Engineer: The target is a bacterial KANL3/Tex30 alpha/beta hydrolase-like domain-containing protein.

Target sequence: MAGGHSFSGRMTSNAAAEAPLPNVQGIVFFSFPLHPAGKPGVERADHLDEVTVPMLFLSGTRDDLGHLDLLEPVVEKHPQATLHLIETADHGFKILKRTRKSDEDVYAELARVLVQWTTQIS

Starting binder: QPLSARERARRIADRVARELPPELRQVPPRIEVDEDDGRATVRLSDIDGRVVSLDAGASESLLERAIQRRYAVNARKLEERRRQ

This is the structural model for those sequences.
Amino acid sequence: MAGGHSFSGRMTSNAAAEAPLPNVQGIVFFSFPLHPAGKPGVERADHLDEVTVPMLFLSGTRDDLGHLDLLEPVVEKHPQATLHLIETADHGFKILKRTRKSDEDVYAELARVLVQWTTQIS
Amino acid sequence: QPLSARERARRIADRVARELPPELRQVPPRIEVDEDDGRATVRLSDIDGRVVSLDAGASESLLERAIQRRYAVNARKLEERRRQ
Repeated sequence: MAGGHSFSGRMTSNAAAEAPLPNVQGIVFFSFPLHPAGKPGVERADHLDEVTVPMLFLSGTRDDLGHLDLLEPVVEKHPQATLHLIETADHGFKILKRTRKSDEDVYAELARVLVQWTTQIS
Repeated sequence: QPLSARERARRIADRVARELPPELRQVPPRIEVDEDDGRATVRLSDIDGRVVSLDAGASESLLERAIQRRYAVNARKLEERRRQ
């Protein structure tokens, strides 16, 4: 697996779009940075059309750099892409404890979903 | 007895379906629940197999909204196929 949080994850996908990454079976994005805060757009995802491996997007519902109304259609374009929503999480995966129903640690949820996804694509 | 994650997701999906106009509910999304070590993930697939997932214990409002969006995606894609 390859990937990263925010910019480093997107740069990994830029590299994969230019050429297949050896021994990489999928890419995981922790808070894919689709646009700057306050400047909605989808152009930063254009290179994903050239990515040939499965992609997992782990994105918070309060992420100001990846509004879901824009990110969902981007993920929809890619048959090998999955979007997992983390309720109340922002760009840094800070949650709103009063609103979040789950008692699971947010990083434990991310790890669990990642493992489930890697099993599904193998 | 508390509802299982699968039963809870089904109950919410049934409520969404009852509240939607008939033209928006012609193709229900596929709803799958994956359980692991006492935790569960709901996966919502559209008619093309695109997946959105969330923790099965998410608020009913988030689950309802996610399911509604999947119905809307299906309705849009069905309408697009009919015009071809």

Analyst: All structures and binding effects here are inferred by computation, not measured.

Engineer: What does the binder replacement Asp55→Arg do?

Analyst: Computed binding goes up. On the binder's third strand, aspartate pairs with target Arg112 but sits near the acidic Glu104 and Glu109. Arginine forms a salt bridge with target Glu87, hydrogen-bonds to the Arg100 backbone and rests against Ser102 and Glu109. Relief of acidic repulsion probably outweighs the nearby positive charge of Arg100. This becomes the parent sequence.

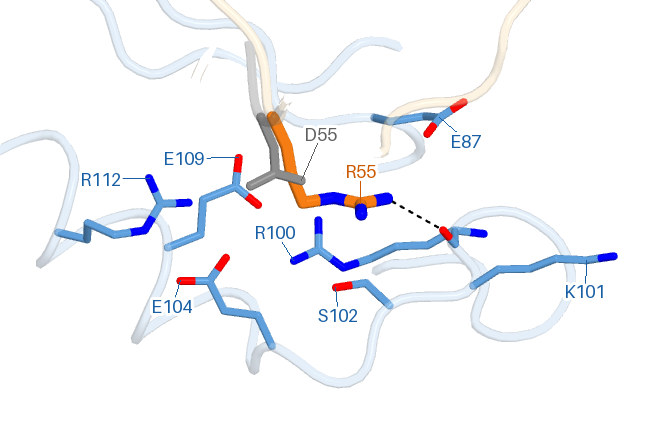
Asp55→Arg, old side chain gray and new orange, with target residues including Glu87, Arg100 and Glu109 in blue. Only one of the repeated predictions is pictured each time, with dashes for its possible hydrogen bonds; only those that persist from model to model count as bonds in the text.

Engineer: And Ser53→Asn, on the same strand?

Analyst: It is predicted to bind far more weakly, so serine stays. Backbone pairing with target Leu83 and Leu85 survives, but hydrogen bonding to His84 gives way to simple contact. The small hydroxyl seems to fit where the longer amide cannot.

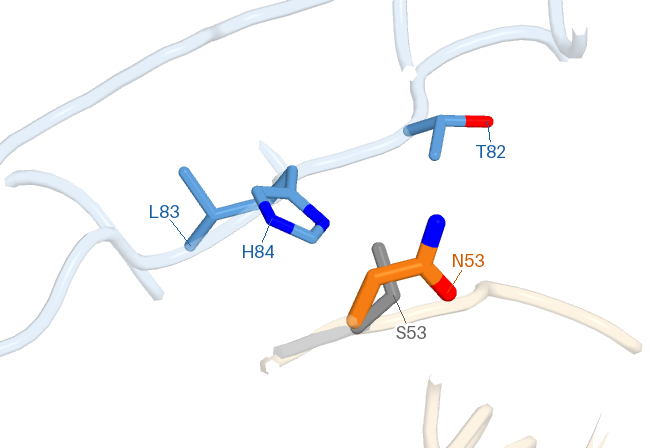
Ser53→Asn with target Thr82, Leu83 and His84.

Engineer: How does Arg43→Glu fare?

Analyst: Computed binding drops sharply, and the replacement is discarded. This second-strand arginine only grazes target Gln120, yet the variant has no reliable placement. That contact doesn't explain the loss, though added negative charge may suit this largely acidic site poorly.

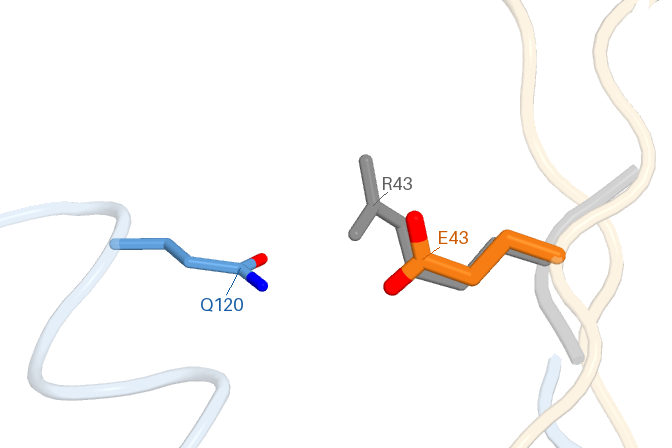
Arg43→Glu with target Gln120.

Engineer: What about Arg39→Asp?

Analyst: It is predicted to be tolerated, without gain, so the parent sequence stands. This loop position trades a salt bridge with target Asp103 for hydrogen bonds to Ser102 and, through its own backbone, Arg112, while lying near the like-charged Glu104. Gains and losses may cancel.

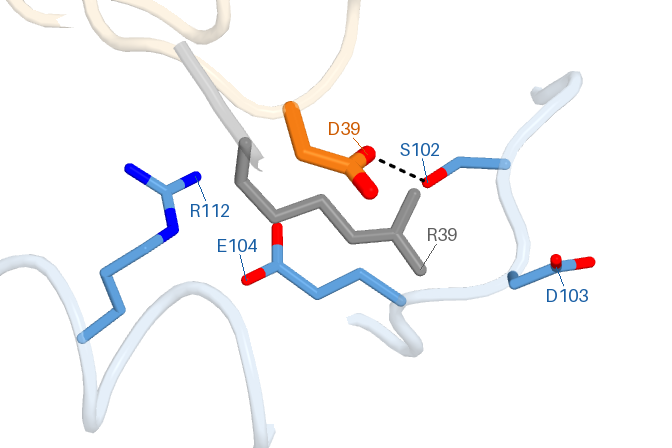
Arg39→Asp with target Ser102, Asp103, Glu104 and Arg112.

Engineer: And Arg70→Val, in the binder's second helix?

Analyst: That is predicted to be severely damaging, and arginine stays. It forms a salt bridge with target Glu72, which short, neutral valine cannot do. The variant finds no dependable binding position, suggesting that the charge helps seat the helix.

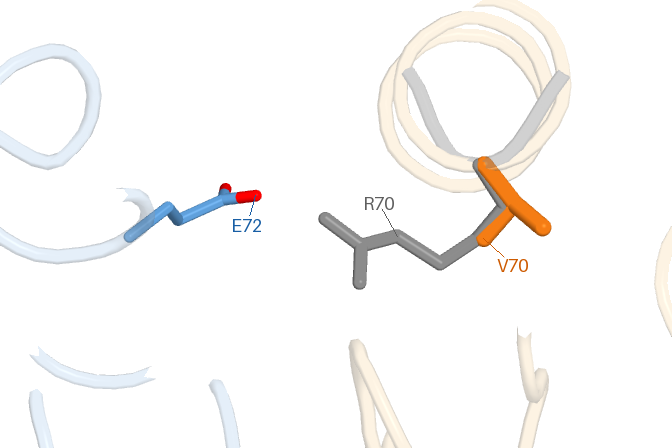
Arg70→Val superimposed on the earlier pose, with target Glu72.

Engineer: What happens with Asp36→Ala?

Analyst: It is predicted to bind more tightly and joins the parent sequence. Either loop residue only brushes target Arg112 and Gln116. Elsewhere, binder Asp34 gains a hydrogen bond to target Gln120, while binder Arg70 loses its bridge to Glu72. The benefit may be indirect, perhaps from reduced negative charge.

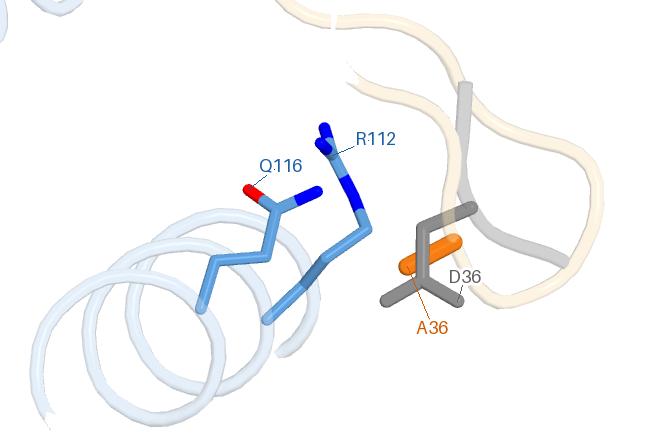
Asp36→Ala with target Arg112 and Gln116.

Engineer: How about Ala9→Val?

Analyst: Computed binding goes down, so alanine remains. Neither residue makes lasting target contact from the first helix. Elsewhere, salt bridges rearrange and binder Asp34 loses its bond to target Gln120. Branched valine may disturb the helix, but the contacts give no direct explanation.

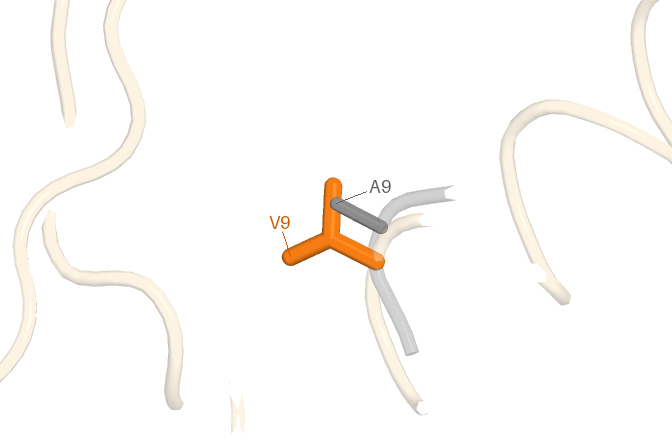
Ala9→Val, with no target residue near enough to show.

Engineer: What does Ala36→Ile give?

Analyst: Computed binding is essentially unchanged, and alanine is kept. Isoleucine lies against target Arg112 and Gln116, which alanine hardly reaches, but extra hydrocarbon against these polar residues apparently adds little.

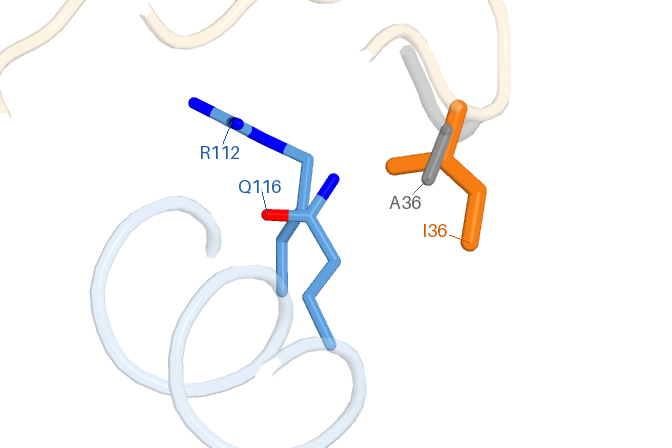
Ala36→Ile with target Arg112 and Gln116.

Engineer: And Arg69→Met?

Analyst: It is predicted to bind much more weakly and is dropped. From the second helix, arginine forms salt bridges with target Glu72 and Glu76. Methionine is long but neutral, and the variant cannot be placed reliably, so length alone seems insufficient.

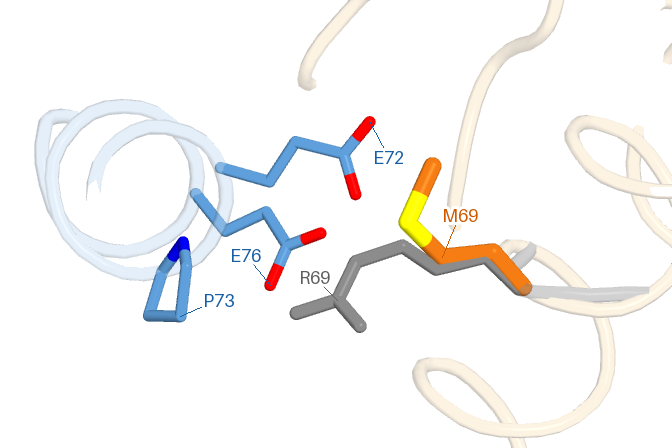
Arg69→Met superimposed on the earlier pose, with target Glu72, Pro73 and Glu76.

Engineer: What comes of the round with Arg50→Met/Ala58→Gly/Val73→Phe?

Analyst: The combination is predicted to be damaging and is not kept. The binder sits differently: its strand residue 50 leaves target Glu76, His78 and Pro79 for Gln116 and Gln120. Its loop residue 58 shifts a faint contact from Glu87 to Glu72, and helix residue 73 moves from Glu76 to Gln120. No single replacement can be blamed.

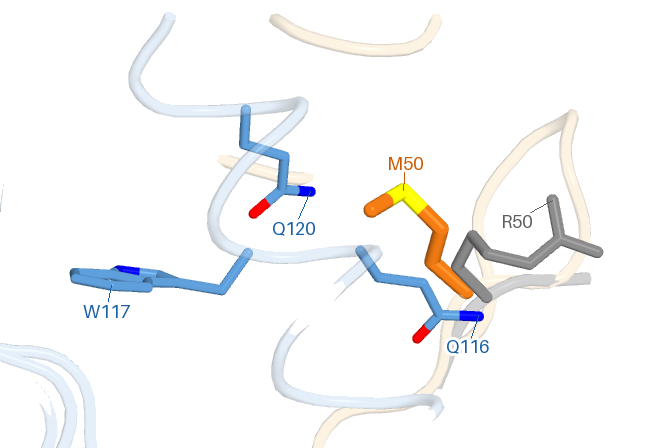
Arg50→Met, with the old binder superimposed on the new pose, beside target Gln116, Trp117 and Gln120.

Engineer: What does Arg70→Val do now that the parent sequence carries Ala36?

Analyst: Computed binding again falls steeply, so arginine remains. Here its salt bridge is with target Glu76, and valine leaves the binder's placement uncertain. The charge appears useful with either glutamate as partner.

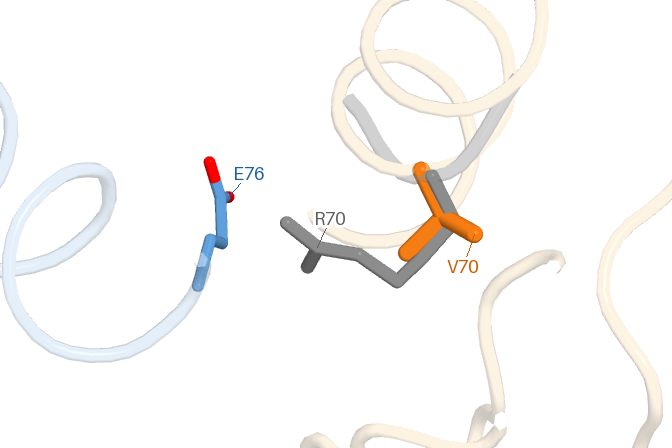
Arg70→Val superimposed on the earlier pose, with target Glu76.

Engineer: And Arg69→His?

Analyst: It is predicted to be highly damaging and is set aside. No convincing complex emerges. Histidine, shorter and mostly uncharged, probably cannot reproduce arginine's bridges to target Glu72 and Glu76.

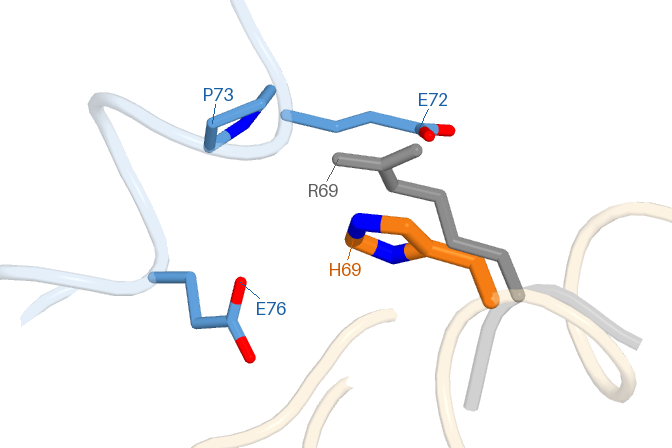
Arg69→His with target Glu72, Pro73 and Glu76.

Engineer: How does Asp34→Val/Ala36→Leu/Arg69→Val fare?

Analyst: Computed binding goes far down, leaving the parent sequence unchanged. The variant has no reliable placement. Its valines can supply neither the hydrogen bond to target Gln120 nor the bridges to Glu72 and Glu76. Losing binder Arg69 is a plausible cause given earlier rounds, though this one doesn't isolate it.

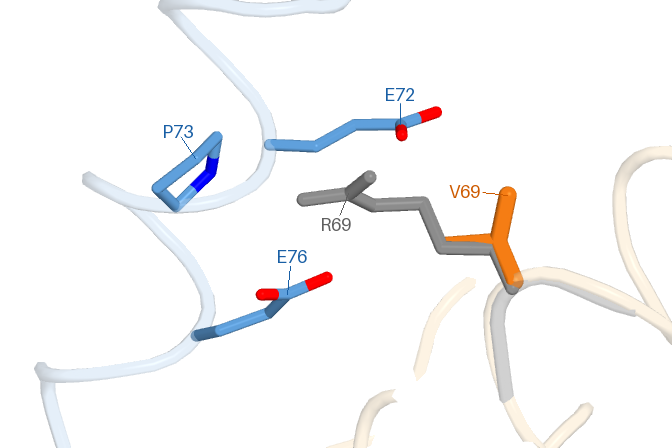
Arg69→Val superimposed on the earlier pose, with target Glu72, Pro73 and Glu76.

Engineer: What about Glu19→Arg/Asp34→Leu/Arg39→Asp?

Analyst: Together they are predicted to be advantageous, and all enter the parent sequence. On the first strand, binder residue 34 exchanges its hydrogen bond to target Gln120 for packing against Gln116. Binder Asp39 again swaps the Asp103 bridge for bonds to Ser102 and Arg112. Residue 19, in the binder's first helix, has no persistent contact either way. Since Arg39→Asp alone is neutral on an earlier parent sequence, leucine packing or overall charge may contribute, but the credit cannot be divided.

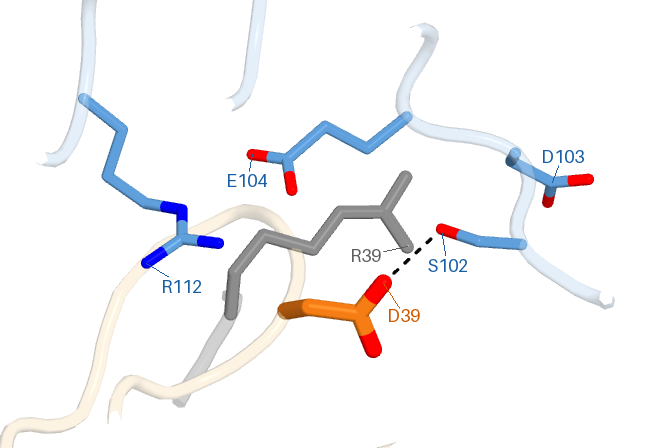
Arg39→Asp with target Ser102, Asp103, Glu104 and Arg112.

Engineer: And Arg69→Phe?

Analyst: It is predicted to bind far more weakly and is rejected. The ring rests on target Glu72 and Pro73, but arginine's salt bridges vanish, as does binder Arg70's bridge to Glu76. Binder Arg76 and Lys77 pair with that glutamate instead, apparently without making up the loss.

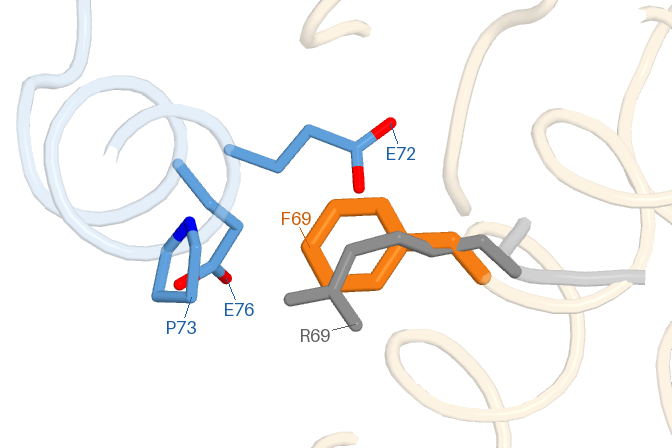
Arg69→Phe with target Glu72, Pro73 and Glu76.

Engineer: What does Leu34→Asp/Ala58→Leu/Val73→Tyr do?

Analyst: Computed binding falls heavily, and none is kept. In the parent sequence, Leu34 lies against target Gln116, while Ala58 and Val73 skim target Glu87 and Glu76. The variant has no trustworthy placement. Lost packing, added negative charge or extra bulk could each contribute.

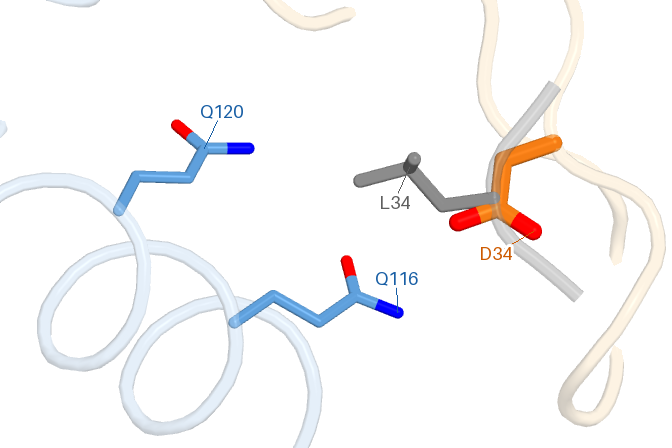
Leu34→Asp with target Gln116 and Gln120.

Engineer: Which design is best overall?

Analyst: The one carrying Glu19→Arg/Asp34→Leu/Asp36→Ala/Arg39→Asp/Asp55→Arg. It is predicted to bind much more tightly than the starting binder, with a confidently modelled interface.

Its sequence: QPLSARERARRIADRVARRLPPELRQVPPRIEVLEADGDATVRLSDIDGRVVSLRAGASESLLERAIQRRYAVNARKLEERRRQ

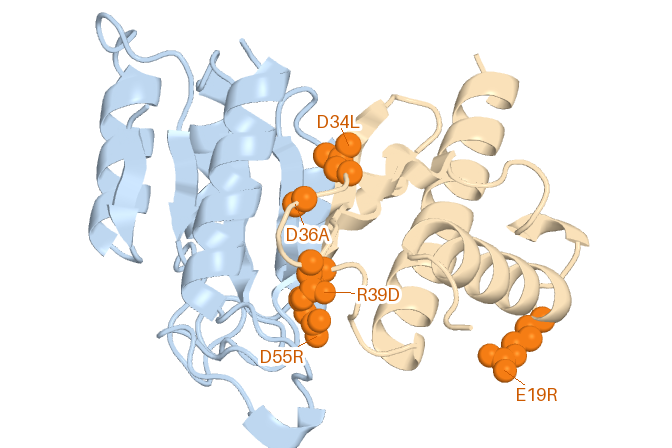
The whole final complex, target pale blue and binder pale orange, with side chains that differ from the start as orange spheres.

Engineer: What does this target want from a binder?

Analyst: The predictions favor a strand that pairs with the backbone of target Leu83 and Leu85, with binder Val51 and Val52 providing packing and a small hydroxyl at 53 bonding to target His84. They also favor helix arginines at binder positions 69 and 70, facing target Glu72 and Glu76, and arginine over aspartate at 55, near target Glu109. Binder Thr41, Arg50, Ser59, Leu62 and Arg65 add contacts, though none is tested alone.

The binder's loop positions 36 and 39 are more forgiving: alanine or isoleucine suits the first, and either arginine or aspartate the second. The predictions argue against removing positive charge at 69 or 70, reversing it at 43, or substituting asparagine at 53 or valine at 9.